Biochemist: The target is a bacterial DNA polymerase beta domain protein region: MLTQEQILSLLRRNKAYLCHEYGVKTIGIFGSYAKGCATEESDVDVLVEFERPIGFRFVEFAEYLEKLLGRHVDVLTPAGVQGIRMAAVAMDIAGSVVCV

The starting nanobody, with residues numbered sequentially along each chain, is: QVQLVESGGGLVQAGGSLRLSCAASGRTFSISEMGWFRQAPGKERESVAAIDVSDGTTHYADSVKGRFTISRDNSKNTVYLQMNSLKPEDTAVYYCAALDEGGDLLYKLKVYWGQGTQVTVSS

Folding the sequences together gives this model.
Amino acid sequence: MLTQEQILSLLRRNKAYLCHEYGVKTIGIFGSYAKGCATEESDVDVLVEFERPIGFRFVEFAEYLEKLLGRHVDVLTPAGVQGIRMAAVAMDIAGSVVCV
Amino acid sequence: QVQLVESGGGLVQAGGSLRLSCAASGRTFSISEMGWFRQAPGKERESVAAIDVSDGTTHYADSVKGRFTISRDNSKNTVYLQMNSLKPEDTAVYYCAALDEGGDLLYKLKVYWGQGTQVTVSS
Repeated sequence: MLTQEQILSLLRRNKAYLCHEYGVKTIGIFGSYAKGCATEESDVDVLVEFERPIGFRFVEFAEYLEKLLGRHVDVLTPAGVQGIRMAAVAMDIAGSVVCV
Repeated sequence: QVQLVESGGGLVQAGGSLRLSCAASGRTFSISEMGWFRQAPGKERESVAAIDVSDGTTHYADSVKGRFTISRDNSKNTVYLQMNSLKPEDTAVYYCAALDEGGDLLYKLKVYWGQGTQVTVSS
């Protein structure tokens, strides 16, 4: 089973590529892998902030992450740069977020 | 939560025209972009055309520029792809896509896909 440290290592090694190619500003994991309760069937939950809206390039971004991590990935983002409701939601999950 | 239904595919001679339609239903208020992708047998799915829901800005793959036009009707629930000067290379299954960039709650990025409609261009 993929471990939290393996996921973080893969993301760290690829962060420069993600920043350059997809405009990733920050990236981290949350959910079961971040909390240490993941199973072999668990998705990897990723919180990503983009410098600008990614648009349909999201399709190739998600596929890249799924190939990199070897399992299904859910990508969550803050709504816009001023999403107060997203900020509140991010604070609710902030206790489990592990940034790279 | 968003359903997309394509129509308008078919068989056409090279040089001909087709118009594809995609009707969106369900929770469409957070859809930011709609568009068309296509996939030929044995090839990867590729972007064809997209339209920004808020300002109407359009984008096209180089291979279709000048021949294809994406548009959206006044209801904002239907997009069209007008395909002119069709070539055998345009033969593919065409998929409508909608990008959901979030609503009022948790903002999971997700692309919704239609079932696909076959376009076959004979020489």

All structures and binding outcomes here are computed, and none has been checked by experiment.

What does Y107->P in the binder's CDR3 do?

Structural biologist: It is predicted to improve binding, and becomes the incumbent. Tyrosine only grazes the target's V75, L76, T77 and R85, whereas proline rests against its G80 and I84. The compact ring probably fits this surface better, and may also stiffen the loop.

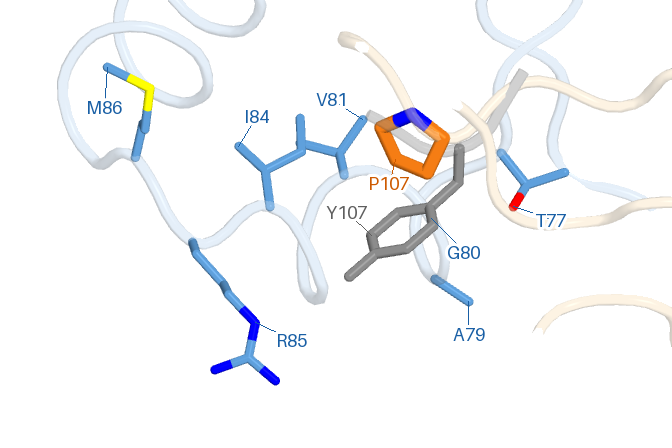
Y107->P near target G80 and I84, with the old side chain gray, the new one orange and target residues blue. These views use one predicted model apiece and draw its polar contacts as dashes; the text follows the consensus of the predictions, so the two can differ.

Biochemist: With that proline in place, what about L99->F, also in CDR3?

Structural biologist: It underperforms badly in silico. Leucine lies against the target's G55, F56 and F58. With phenylalanine, the binder shifts and this residue meets target M86 and V89 instead, suggesting that the ring is too bulky for the original site.

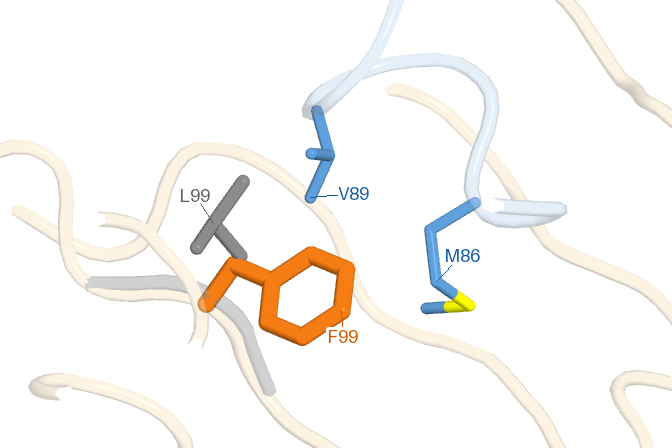
L99->F with target M86 and V89, the old binder superimposed on the new pose.

Biochemist: And P107->L?

Structural biologist: That is predicted to be deleterious. Leucine merely brushes target V75, L76, T77, A79 and G80, without proline's packing on G80 and I84. Being hydrophobic is apparently not enough here.

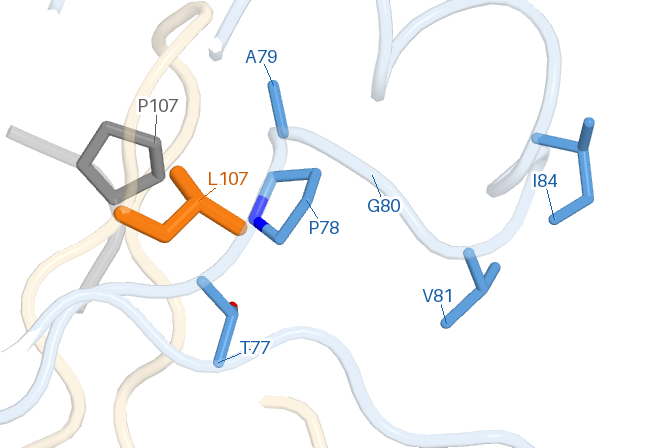
P107->L beside target T77, A79, G80 and I84.

Biochemist: How does the CDR3 pair P107->D/K108->Y fare?

Structural biologist: The incumbent outperforms it in silico. Aspartate gives up proline's packing and only skims target L76. Tyrosine keeps lysine's contacts with target D74 and L76, adds F30 and V75, and hydrogen-bonds to D45, but cannot form the salt bridge to D74. The binder's F37 also gains target V59. Either loss could outweigh these additions.

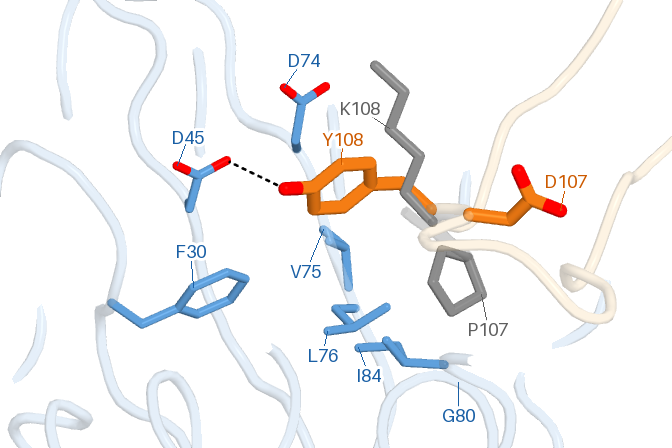
P107->D/K108->Y among target F30, D45, D74, V75, L76, G80 and I84.

Biochemist: What happens with G35->N/P107->E, spanning CDR1 and CDR3?

Structural biologist: This mutant is predicted to impair binding severely, and no reliable complex emerges. The binder's G35 sits just within reach of target F56, so asparagine might crowd that ring, while glutamate puts a charge where proline meets nonpolar G80 and I84. The two effects cannot be separated.

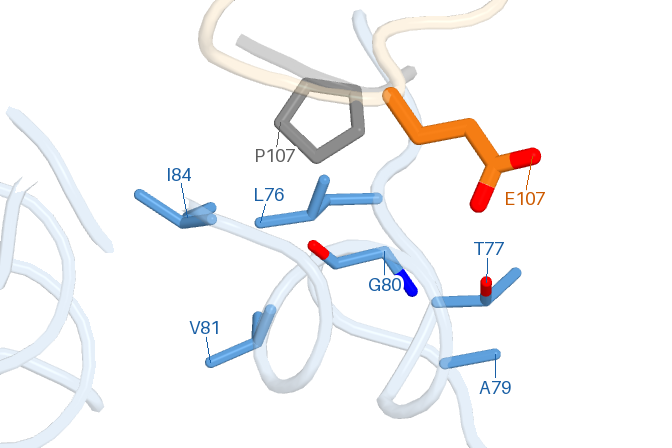
The P107->E mutation of this pair, near target L76, G80 and I84.

Biochemist: What about V111->Y in CDR3?

Structural biologist: It is predicted to be strongly deleterious. Valine nestles against the target's helical F56 and V59, and with tyrosine the binder has no dependable placement. A large aromatic ring probably cannot fit against that helix.

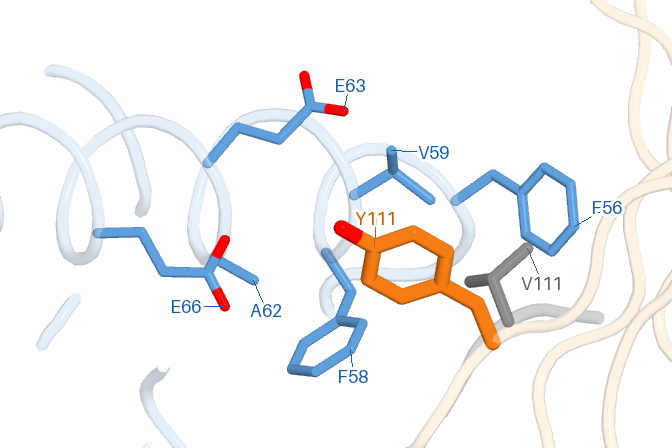
V111->Y beside target F56, F58 and V59.

Biochemist: And A50->L in CDR2?

Structural biologist: It underperforms in silico. Both alanine and leucine touch target F56, so the contacts alone do not explain the drop.

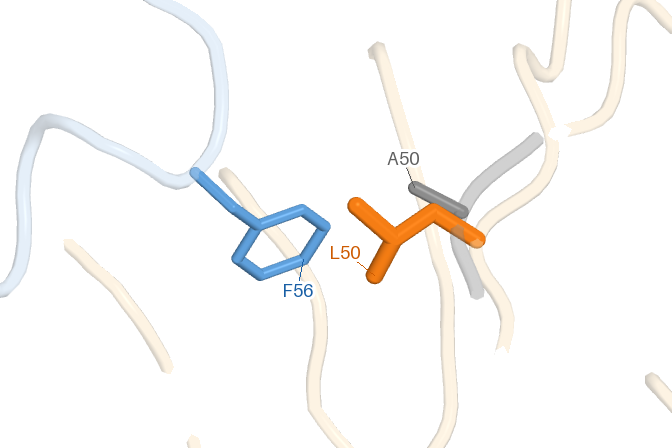
A50->L next to target F56.

Biochemist: How about E33->F/A98->Y, in CDR1 and CDR3?

Structural biologist: Predicted binding is greatly impaired, leaving no trustworthy pose. The binder's E33 leans on target F56 and hydrogen-bonds to its backbone, while A98 lightly touches the same residue. Phenylalanine cannot make that bond, and two new rings may overcrowd the site, though neither mutation can be singled out.

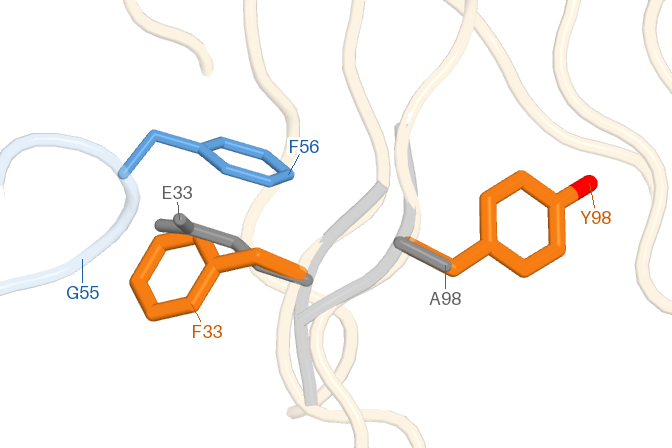
E33->F/A98->Y near target G55 and F56, the mutant superimposed on the incumbent's pose.

Biochemist: What does V111->L do?

Structural biologist: It falls far below the incumbent in silico. Leucine keeps target F56 but loses V59, as does the binder's framework residue W113, although binder E33 picks up target G55. Together with the tyrosine result, this suggests that position 111 needs valine's compact shape.

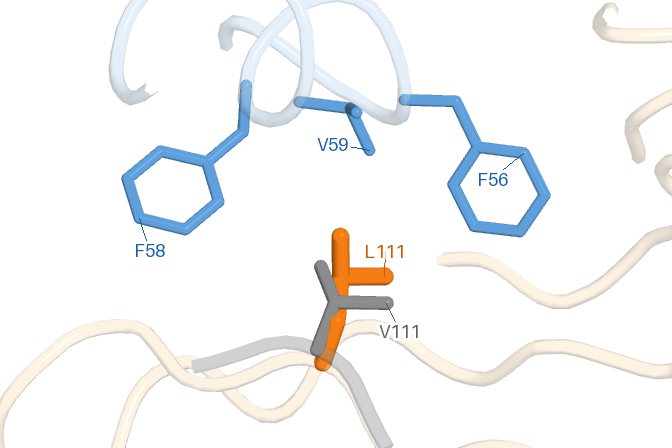
V111->L with target F56, F58 and V59.

Biochemist: And A50->Y?

Structural biologist: The mutation is predicted to be deleterious. Tyrosine still contacts target F56 and gains no other partner. Since leucine also underperforms, I infer that a small side chain lets F56 settle best.

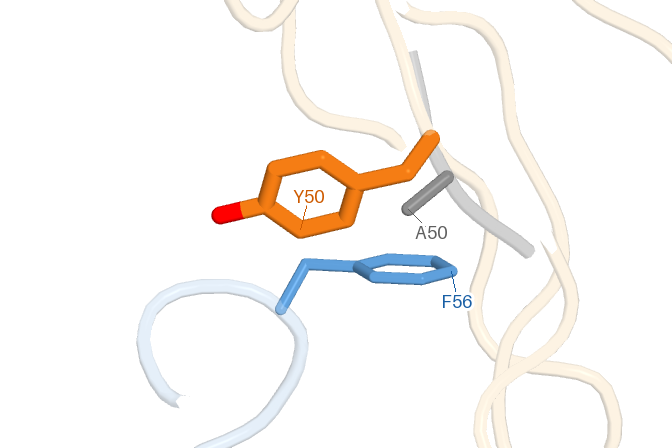
A50->Y next to target F56.

Biochemist: What about E33->I alone?

Structural biologist: It is predicted to impair binding sharply, and the complex becomes too uncertain to describe. Isoleucine offers nonpolar surface but no side-chain hydrogen bond to the backbone of target F56. That bond may help anchor the binder, though isoleucine's branched shape could also matter.

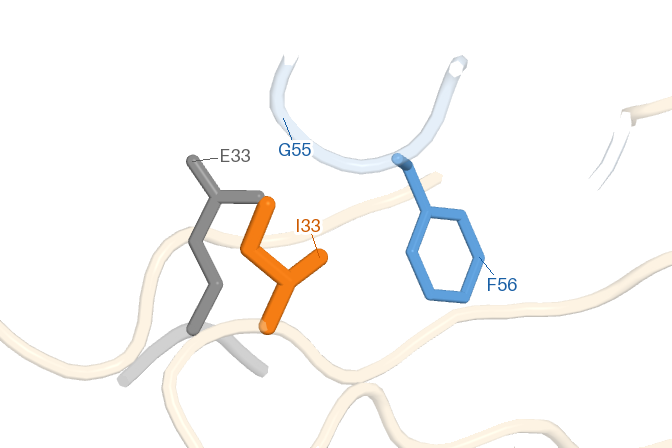
E33->I near target G55 and F56.

Biochemist: How does A97->V, at the base of CDR3, compare?

Structural biologist: It underperforms by a wide margin in silico, with no convincing bound arrangement. Alanine touches target F56 directly, so even two extra methyl groups may take up room that the ring needs.

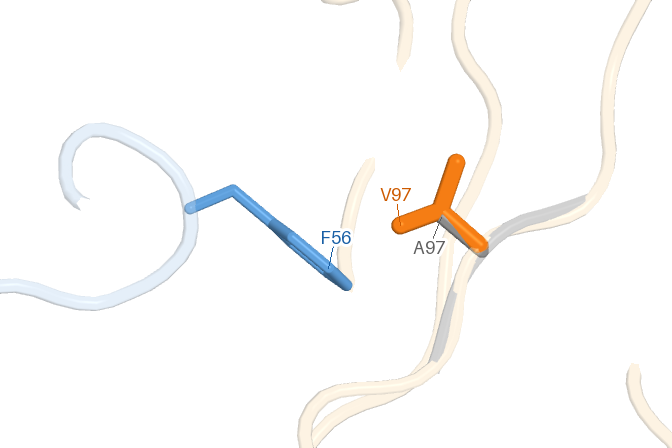
A97->V beside target F56, the mutant superimposed on the incumbent's pose.

Biochemist: What about L106->N/L109->M in CDR3?

Structural biologist: The pair is predicted to be beneficial and is carried forward as the incumbent. Methionine retains leucine's packing on target F58 and the backbone hydrogen bond with V75, and adds a contact with T77 that the previous incumbent lacks. Its flexible chain may follow this surface better. Neither residue at binder position 106 contacts the target steadily, but asparagine could still contribute through the loop.

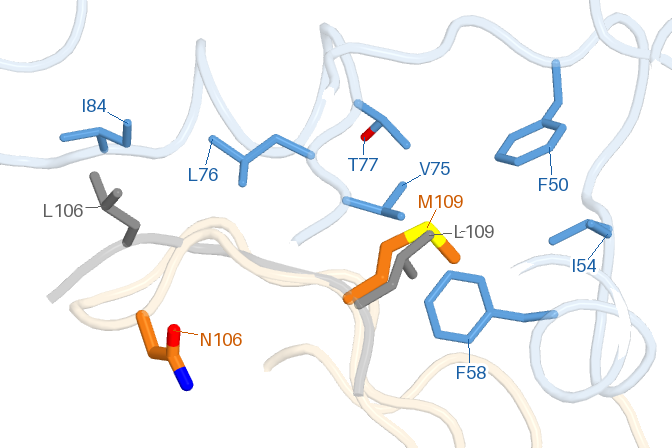
L106->N/L109->M with target F50, F58, V75 and T77.

Biochemist: On that background, what does E33->L/G35->T in CDR1 do?

Structural biologist: It is predicted to impair binding. Leucine still touches target F56 but lacks the hydrogen bond to its backbone, and threonine grazes V59 rather than F56. The binder moves: its F37 and A97 leave target F56, and its L99 leaves G55. Binder F37 and S47 now meet target E60, and binder H59 meets F56. Either mutation could be disturbing the fit around that ring.

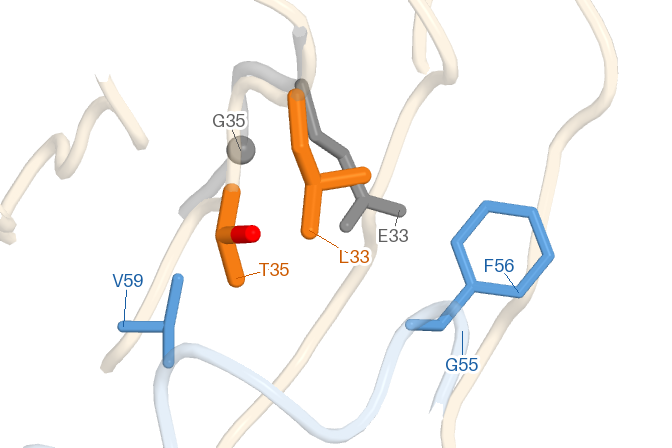
E33->L/G35->T near target G55, F56 and V59, the old binder superimposed on the new pose.

Biochemist: And L99->M/M109->Q in CDR3?

Structural biologist: This mutant is predicted to be highly deleterious, although the contacts change little. Methionine at 99 keeps target F56 and F58 but loses G55. Glutamine preserves the contacts with target F58, T77 and V75, and binder R45 gains a salt bridge to target E63. A polar amide against F58 may be costly, as may losing leucine's shape, but neither is isolated.

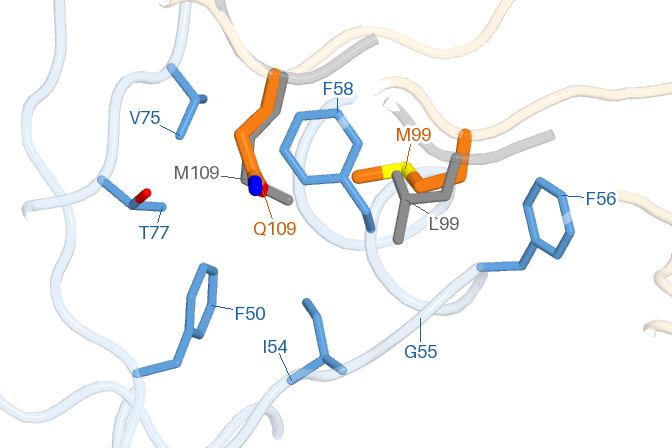
L99->M/M109->Q among target G55, F56, F58, V75 and T77.

Biochemist: What about D104->P/L105->E in CDR3?

Structural biologist: It outperforms the incumbent in silico and replaces it. Aspartate's salt bridge to target R85 passes to glutamate at 105, where leucine has no lasting contact. Glutamate and proline both pack against R85, and proline's backbone hydrogen-bonds with that of the arginine. The pair plausibly grips this target loop more fully, though the credit cannot be divided.

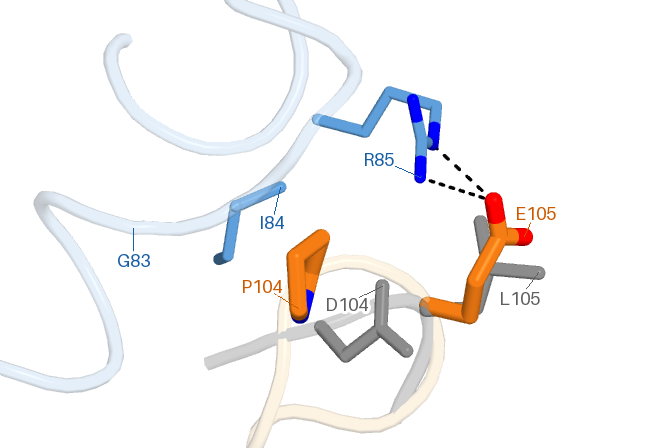
D104->P/L105->E beside target G83, I84 and R85.

Biochemist: Which design is best overall?

Structural biologist: The one carrying D104->P/L105->E/L106->N/Y107->P/L109->M, all in CDR3. It far outperforms the starting nanobody in silico, and its interface is predicted with confidence.

Its sequence is: QVQLVESGGGLVQAGGSLRLSCAASGRTFSISEMGWFRQAPGKERESVAAIDVSDGTTHYADSVKGRFTISRDNSKNTVYLQMNSLKPEDTAVYYCAALDEGGPENPKMKVYWGQGTQVTVSS

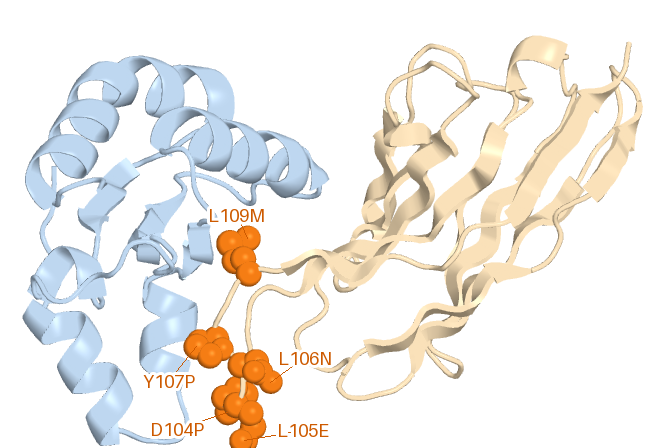
The whole final complex, with the target pale blue, the binder pale orange and side chains that differ from the start as orange spheres.

Biochemist: So what does this target want from a binder?

Structural biologist: The predictions favor a snug pocket for target F56, lined by the binder's E33, F37, A50, A97, L99 and V111. They favor keeping glutamate at 33 for its hydrogen bond, alanines at 50 and 97, leucine at 99 and valine at 111. Binder V111 and W113 cover target V59, and binder R45 pairs with target E63.

Along CDR3, they favor proline at 107 against target L76 and I84, and a flexible nonpolar methionine at 109 against F50, F58 and T77, its backbone bonded to V75. Charges are matched, with binder K108 on target D74 and binder E105, beside P104, on target R85. Support for those at 104, 105, 108 and 109 comes from paired mutations.

The predictions argue against adding bulk around target F56, making binder position 33 hydrophobic, or replacing the proline at 107. The modelled gains come from keeping the F56 pocket intact and refining the CDR3 stretch beside it.